# Swapping residues in an antibody Fv against a PF09413 family protein

The target was a PF09413 family protein from Bacteroidota, possibly a single domain of it: MKTVTLTYCKNGIEAHRIQAVLEEQGILSILQNENMTQLMPIPGFEIPILVDEKDLEQAKTILRDLFPEKMIGDESINYF

The starting antibody Fv, numbered sequentially along each chain, was: VH: QVQLQQSGTELKKPGASVKISCKATGYTFTKSFMEWIKQRPGHGLEWIGEIQMYKSLTNYNENFKGKATFTANTSSNTVYMQLSSLTSEDSAVYYCAREYAYIRLAYWGQGTLVTVSA VL: DIVMTQSQKFMSTSVGDRVSVTCKASQNIYNYLAWYQEKPGQSPKTLIYSASNRFSGVPDRFTGSASGTDFTLTITNVQSEDLAEYFCQQGYDDTLTFGGGTKLEIK

Structure prediction before any mutation:
Amino acid sequence: MKTVTLTYCKNGIEAHRIQAVLEEQGILSILQNENMTQLMPIPGFEIPILVDEKDLEQAKTILRDLFPEKMIGDESINYF
Amino acid sequence: QVQLQQSGTELKKPGASVKISCKATGYTFTKSFMEWIKQRPGHGLEWIGEIQMYKSLTNYNENFKGKATFTANTSSNTVYMQLSSLTSEDSAVYYCAREYAYIRLAYWGQGTLVTVSA
Amino acid sequence: DIVMTQSQKFMSTSVGDRVSVTCKASQNIYNYLAWYQEKPGQSPKTLIYSASNRFSGVPDRFTGSASGTDFTLTITNVQSEDLAEYFCQQGYDDTLTFGGGTKLEIK
Repeated sequence: MKTVTLTYCKNGIEAHRIQAVLEEQGILSILQNENMTQLMPIPGFEIPILVDEKDLEQAKTILRDLFPEKMIGDESINYF
Repeated sequence: QVQLQQSGTELKKPGASVKISCKATGYTFTKSFMEWIKQRPGHGLEWIGEIQMYKSLTNYNENFKGKATFTANTSSNTVYMQLSSLTSEDSAVYYCAREYAYIRLAYWGQGTLVTVSA
Repeated sequence: DIVMTQSQKFMSTSVGDRVSVTCKASQNIYNYLAWYQEKPGQSPKTLIYSASNRFSGVPDRFTGSASGTDFTLTITNVQSEDLAEYFCQQGYDDTLTFGGGTKLEIK
């Protein structure tokens, strides 16, 4: 299994909210470095959300629909 | 199926505290957030904050820091909100509501009326 | 905090009519907008999430729409059981906020 970065979160609340949504849709995720942010918030530090490479496109679709600000600048964002 | 059952009506004196429970049945919600909401008669809804059991995460509305405290008992699938130093402004119906996937307040409890009276 | 404004506090309509409840956000909230129905003596129930998606069991006569920061709940073929207060709610930032509510009276 190869994990890839899906998105970055500003804090643990956002990260866990997105993780819960992904898992309720059948996509497992890993929150990288969450323990450091939970114990000692570091300004400018973000929490990467990782998914299995095979799930990446499905996870992006979920983000586009439910967390659209996370997909700003992605080519799949439709401006038409 | 998914149900949130809250504890019953409370009558309190100013300066006391109260603890309201919200028990979920019909699913496990350890990773989903439980939300707390205040509704005063004739006023709108006001978000108090949220708690997630899985990592013991809490997030409070700034206006309720020092007033509300959230705790949870994972084995009973129950969350709690304690309100401290009660005043007449705390008289309200309090709701718990469960986040489900992409919906912040998908399921609502029946409400708990708290009345603070001298 | 993000302010959600429901400019109409009261509306009156008749069975079979079409009515629109409006809500304006003080800033861009993307699609993080939900609508709730609170009938007399009952707890609120979710109608619409993500601005336009109906929650499970909600009749298709309830429709949510958005234009920029202006959000609309439209009820077509109004029924007597639609007597309720309707609230919008944003979930975009860390603090959820609600509109002040619109009470719908059915004649």

All structures and effects on binding described here were computed, and none was measured.

## Step 1: heavy K31Y

Heavy K31Y underperformed the starting design in silico. K31, in CDR-H1, had rested against E23 on a target helix and formed a salt bridge with it. With tyrosine there, the complex could not be modelled reliably, so no new contacts could be read. Tyrosine offers a broad ring but no positive charge, which suggested that the charge pairing mattered. Lysine was retained.

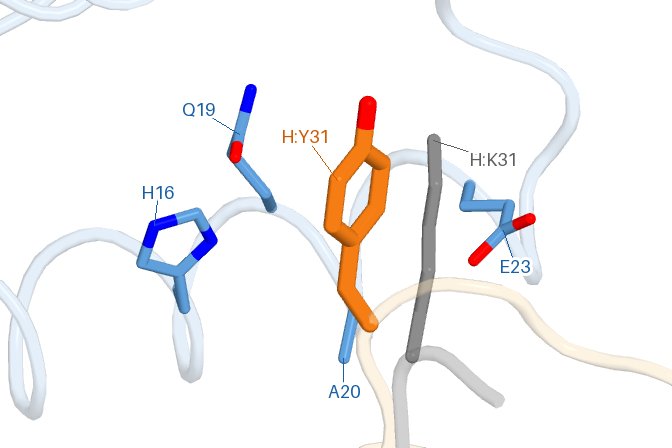
Heavy K31Y is shown near target H16, Q19, A20 and E23, with the old side chain in gray, the new one in orange and the target's residues in blue. Each close-up shows one of several predicted models, with close polar atoms joined by dashes; the discussion ignores those that don't recur across predictions.

## Step 2: heavy E50P

Heavy E50P ranked far lower than the starting design. E50, in CDR-H2, had joined heavy E35 and E99 in forming salt bridges with target R17, and the proline variant gave no dependable binding arrangement. Proline cannot pair with arginine, and it also restricts the backbone and lacks an amide hydrogen. Either the lost charge or a distorted backbone could have caused the drop, and the swap was discarded.

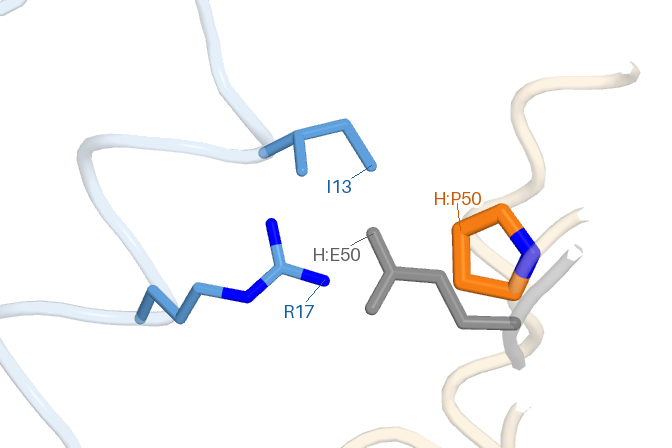
Heavy E50P is shown with target I13 and R17.

## Step 3: heavy Q52L

Heavy Q52L left the ranking about where it was. Q52, in CDR-H2, had only grazed target H16, whereas leucine settled against it. Heavy F33, K55 and L57 already touched that histidine, so further nonpolar contact may have had little to add. The starting sequence remained the best design so far.

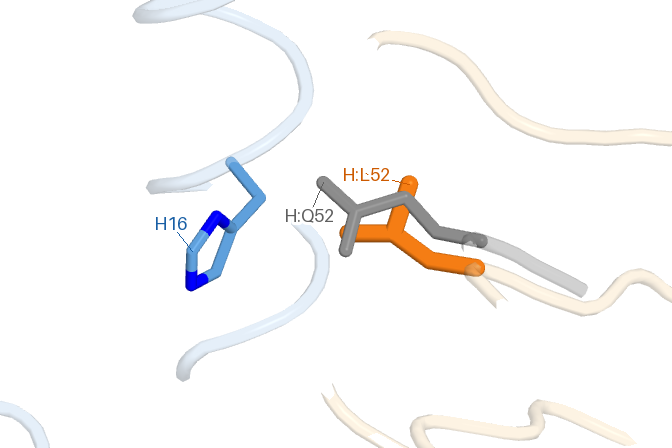
Heavy Q52L is shown beside target H16.

## Step 4: heavy K31D

With heavy K31D, the modelled interaction got weaker. The swap removed the lysine that paired with target E23, and no trustworthy placement of the antibody emerged. A negative aspartate would be expected to repel E23, although the simplest reading of both this result and K31Y was that the position needed its positive charge. K31 stayed.

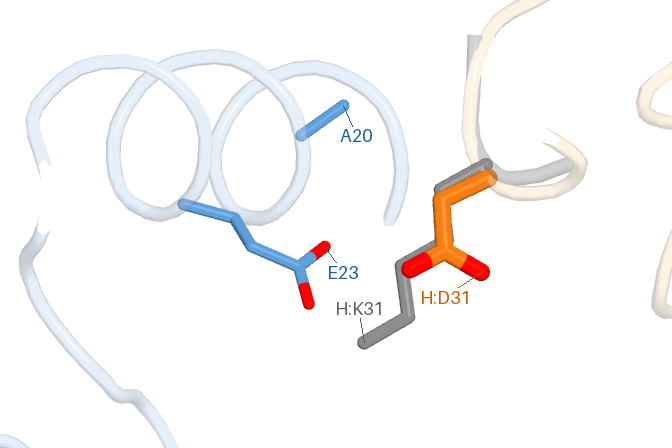
Heavy K31D is shown with target A20 and E23.

## Step 5: heavy Q52E

Heavy Q52E was disfavored by the calculation and was dropped. Glutamine's faint contact with target H16 gave way to no consistent contact at all. So small a loss hardly explained the result. Since neutral leucine had been tolerated, the likelier cause was the new negative charge, which is costly to place near an interface without a partner.

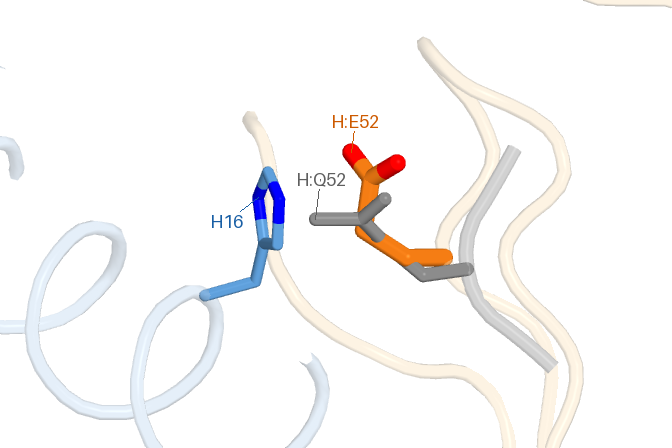
Heavy Q52E is shown beside target H16.

## Step 6: light Y92K

Light Y92K outperformed the starting design in silico and became the best design so far. Y92, in CDR-L3, had lain against target E69, but the lysine made no persistent contact with the target. The contacts therefore did not explain the gain. A positive charge near E69 might have helped at longer range, though no salt bridge appeared to support that idea.

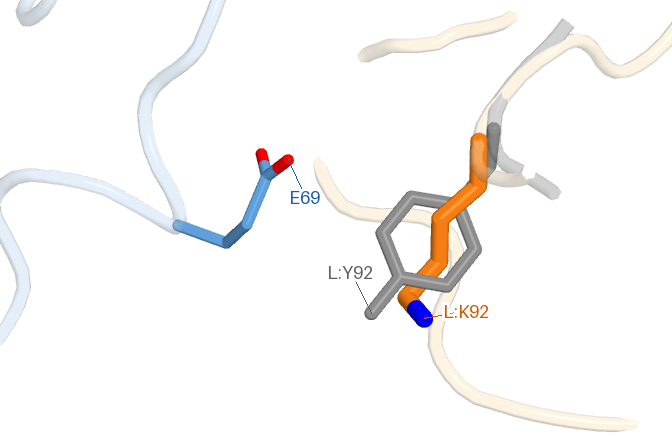
Light Y92K is shown with target E69.

## Step 7: heavy Y100K

Added to the design carrying light K92, heavy Y100K ranked about the same. Tyrosine and lysine at this CDR-H3 position both merely brushed target E24. Elsewhere, the salt bridge from light D94 to target K10, seen in the starting design, reappeared. Placing a lysine near a glutamate had not been enough to pair them, and the swap was not kept.

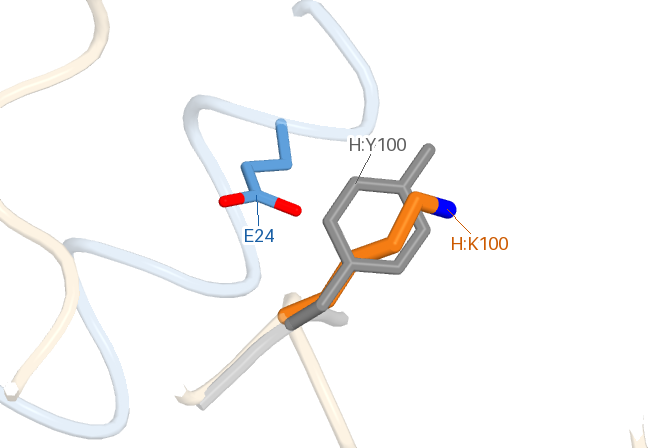
Heavy Y100K is shown with target E24.

## Step 8: heavy L57R

Heavy L57R was expected to be a much weaker binder than the best design so far. L57, in CDR-H2, had supplied a nonpolar surface for target H16, and with arginine the binding mode became uncertain. A long, charged side chain probably suited this spot poorly, whether through crowding or the cost of shedding its water. Leucine was retained.

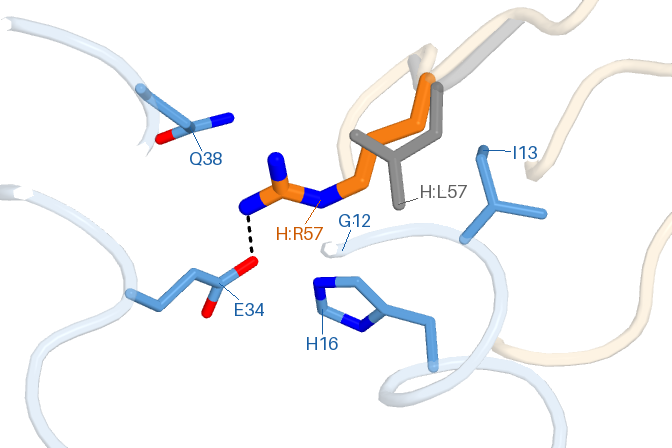
Heavy L57R is shown with target G12, I13, H16, E34 and Q38.

## Step 9: light Y30F

Light Y30F made no clear difference in silico. Y30, in CDR-L1, had covered target P68, E69 and I72, and phenylalanine kept E69 and I72 but lost P68. Meanwhile, heavy K31 gained contact with target A20, and heavy Y102 with target F67. The tyrosine hydroxyl seemed dispensable, consistent with a position that worked through its ring. The swap was not carried forward.

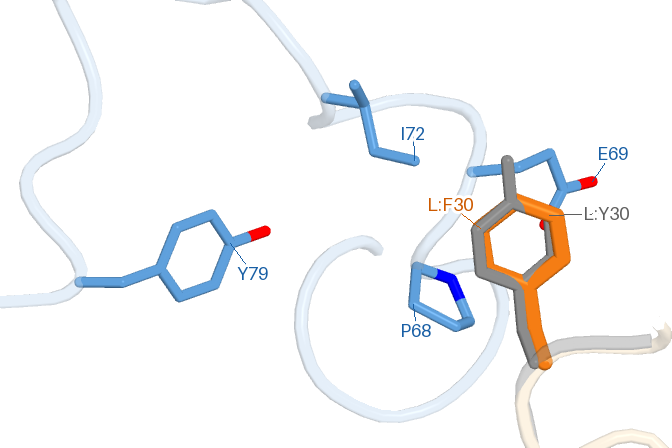
Light Y30F is shown with target P68, E69, I72 and Y79.

## Step 10: light Y32H

Light Y32H ranked higher and joined light K92 in the best design so far. Y32, in CDR-L1, had touched target L66, F67, P68 and E69, with hydrogen bonds to the L66 backbone and to E69. The smaller histidine kept only the contacts with F67 and E69, including the hydrogen bond to E69. Elsewhere, salt bridges returned between heavy K55 and target E34 and between light D94 and target K10.

A compact polar ring may have served E69 while letting the antibody sit more comfortably. The D94 bridge alone was an unlikely explanation, because it had also returned in step 7 without benefit.

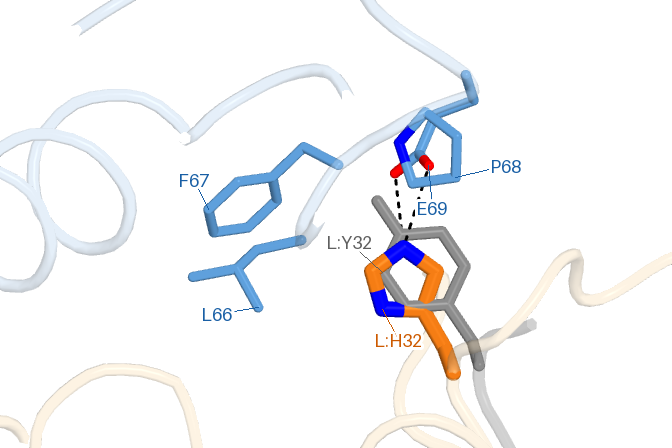
Light Y32H is shown with target L66, F67, P68 and E69.

## Step 11: heavy K31Y

Heavy K31Y, now made in the design carrying light K92 and H32, was disfavored by the calculation and set aside. This time its contacts could be read. Tyrosine spread over target Q19, A20 and E23 and made a backbone hydrogen bond with E23, to which heavy T30 also gained a hydrogen bond. However, the salt bridge to E23 was gone, as were the contacts of heavy F29 with target A20 and heavy K55 with target H16. The broader footprint apparently could not make up for these losses, in keeping with the earlier preference for lysine.

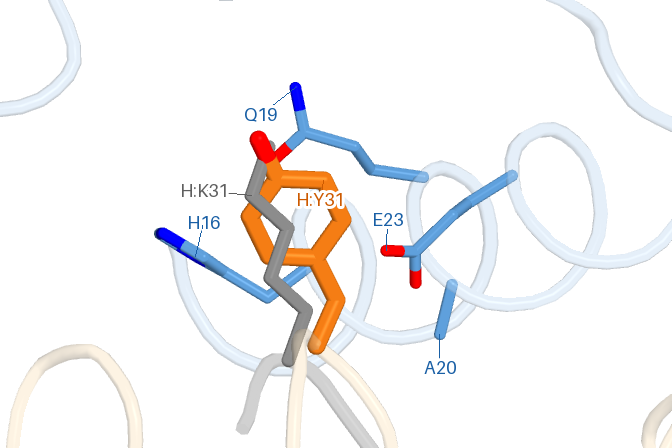
Heavy K31Y is shown with target H16, Q19, A20 and E23.

## Step 12: heavy Y102G / light Y30W

With heavy Y102G / light Y30W, the modelled interaction got stronger, and both swaps entered the best design so far. In CDR-H3, Y102 had leaned on target L66, whereas glycine only skimmed V21, E24 and L66. In CDR-L1, tryptophan covered the same target residues as tyrosine had: P68, E69 and I72. Heavy Y27 also gained a hydrogen bond to target E24, and heavy K31 a contact with target A20.

The larger indole ring may have fitted the proline and isoleucine better, or glycine may have relieved crowding and freed CDR-H3 to adjust. Neither swap was tested alone, so neither could be given the credit.

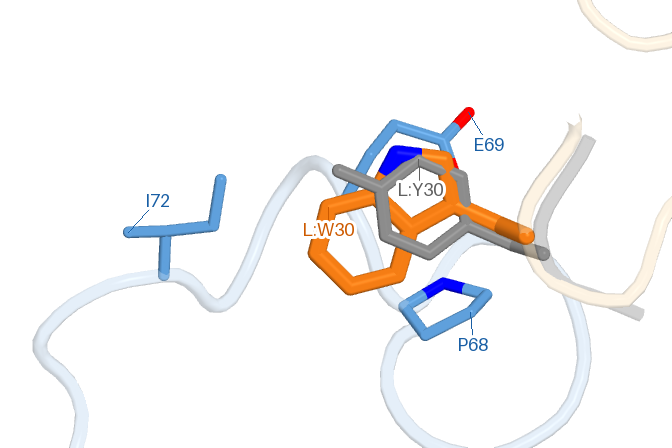
Light Y30W is shown with target P68, E69 and I72.

## Step 13: light D94G

Light D94G performed about as well in silico as the best design so far. D94, in CDR-L3, had formed salt bridges with target K10 and R17, hydrogen bonded to N11 and touched I13. Glycine retained only a glancing contact with R17, and the contacts of heavy Y27 with target E24 and heavy K31 with target A20 also disappeared. The contacts did not account for so little change. Perhaps aspartate's interactions only just repaid the cost of removing it from water. D94 was left in place.

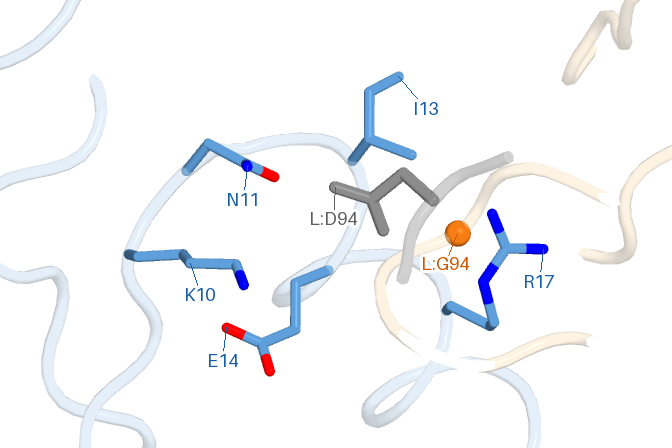
Light D94G is shown with target K10, N11, I13, E14 and R17.

## Step 14: heavy A101K

The calculation neither favored nor disfavored heavy A101K. A101, in CDR-H3, had made a backbone hydrogen bond with target E24. Lysine preserved that bond and added contact with E24 but formed no salt bridge, while light D94 lost its bridge to target K10. The position seemed to act mainly through its backbone, which both residues could provide, and alanine stayed.

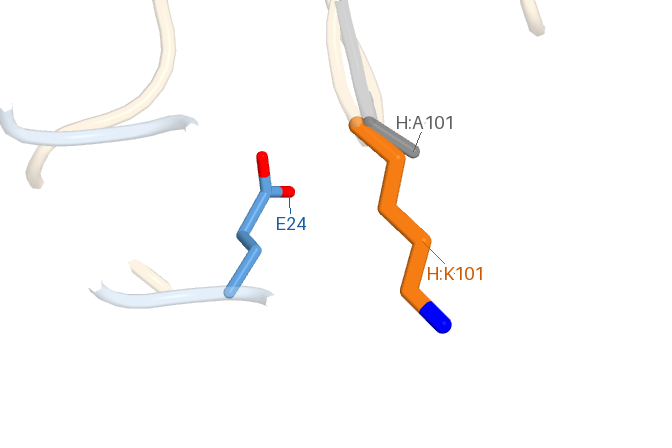
Heavy A101K is shown with target E24.

## Step 15: heavy R104I / light D94Y

Heavy R104I / light D94Y ranked lower than the best design so far and was not adopted. R104, in CDR-H3, had lain against target R17 despite their like charges, and isoleucine scarcely reached it. Light Y94 gave up aspartate's salt bridges and its hydrogen bond to N11, instead touching target I13, E14, R17 and F67 and hydrogen bonding to E14. Heavy E99 lost both its contact and its salt bridge with R17 and ended up near the like-charged target E24. Heavy K31 also lost contact with target A20.

Because glycine had been tolerated at light 94, losing aspartate was probably not the whole cause. The disturbance of E99 was a plausible one, but it could have come from removing R104, adding the bulky tyrosine, or both.

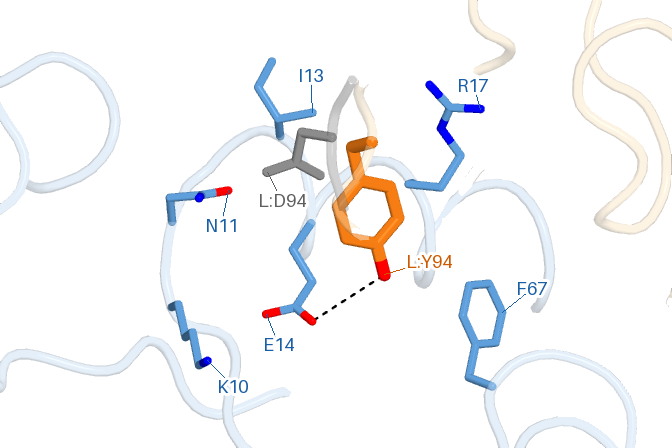
Light D94Y is shown with target K10, N11, I13, E14, R17 and F67.

## The design with heavy Y102G / light Y30W / light Y32H / light Y92K

The best design overall came from step 12. It ranked far higher than the starting design, and its interface was predicted with confidence.

Its sequence was: VH: QVQLQQSGTELKKPGASVKISCKATGYTFTKSFMEWIKQRPGHGLEWIGEIQMYKSLTNYNENFKGKATFTANTSSNTVYMQLSSLTSEDSAVYYCAREYAGIRLAYWGQGTLVTVSA VL: DIVMTQSQKFMSTSVGDRVSVTCKASQNIWNHLAWYQEKPGQSPKTLIYSASNRFSGVPDRFTGSASGTDFTLTITNVQSEDLAEYFCQQGKDDTLTFGGGTKLEIK

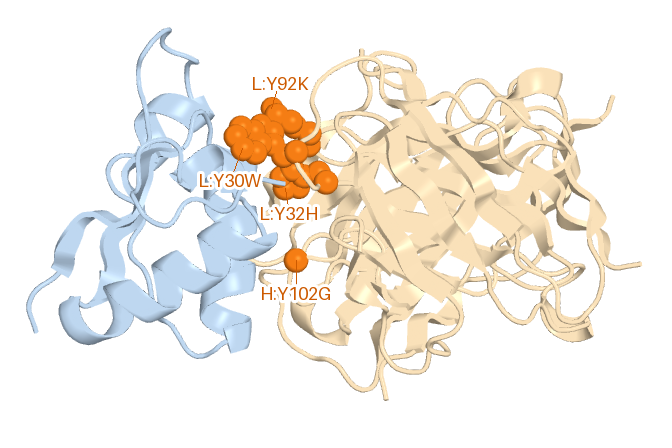
The whole final complex is shown with the target in pale blue, the binder in pale orange and the side chains that differ from the start as orange spheres.

## What the predictions favored against this target

Along the target's helical stretch from I13 to E24, the predictions favored matched charges alongside nonpolar contact. R17 was met by acidic heavy E35, E50 and E99, E23 by lysine at heavy 31, and H16 by leucine at heavy 57 together with heavy F33. E24 took hydrogen bonds from heavy Y27 and the backbone of heavy 101, and lysine at heavy 100 or 101 added no predicted benefit. Of the residues at heavy 33, 35 and 99, none was swapped, so their importance rested on contacts alone.

Around target F67 to I72, the favored design had an aromatic ring at light 30, a histidine at light 32 that hydrogen bonded to E69, and a lysine at light 92 with no lasting contact. Tryptophan at light 30 and glycine at heavy 102 were supported only as a pair. Light 94 tolerated glycine despite the many contacts of its aspartate.

The predictions argued most strongly against proline at heavy 50 and arginine at heavy 57. They also disfavored tyrosine or aspartate at heavy 31, glutamate at heavy 52, and the combination heavy R104I / light D94Y. Overall, they favored preserving the heavy chain's charge pairs with R17 and E23 while adjusting the light-chain side chains around E69.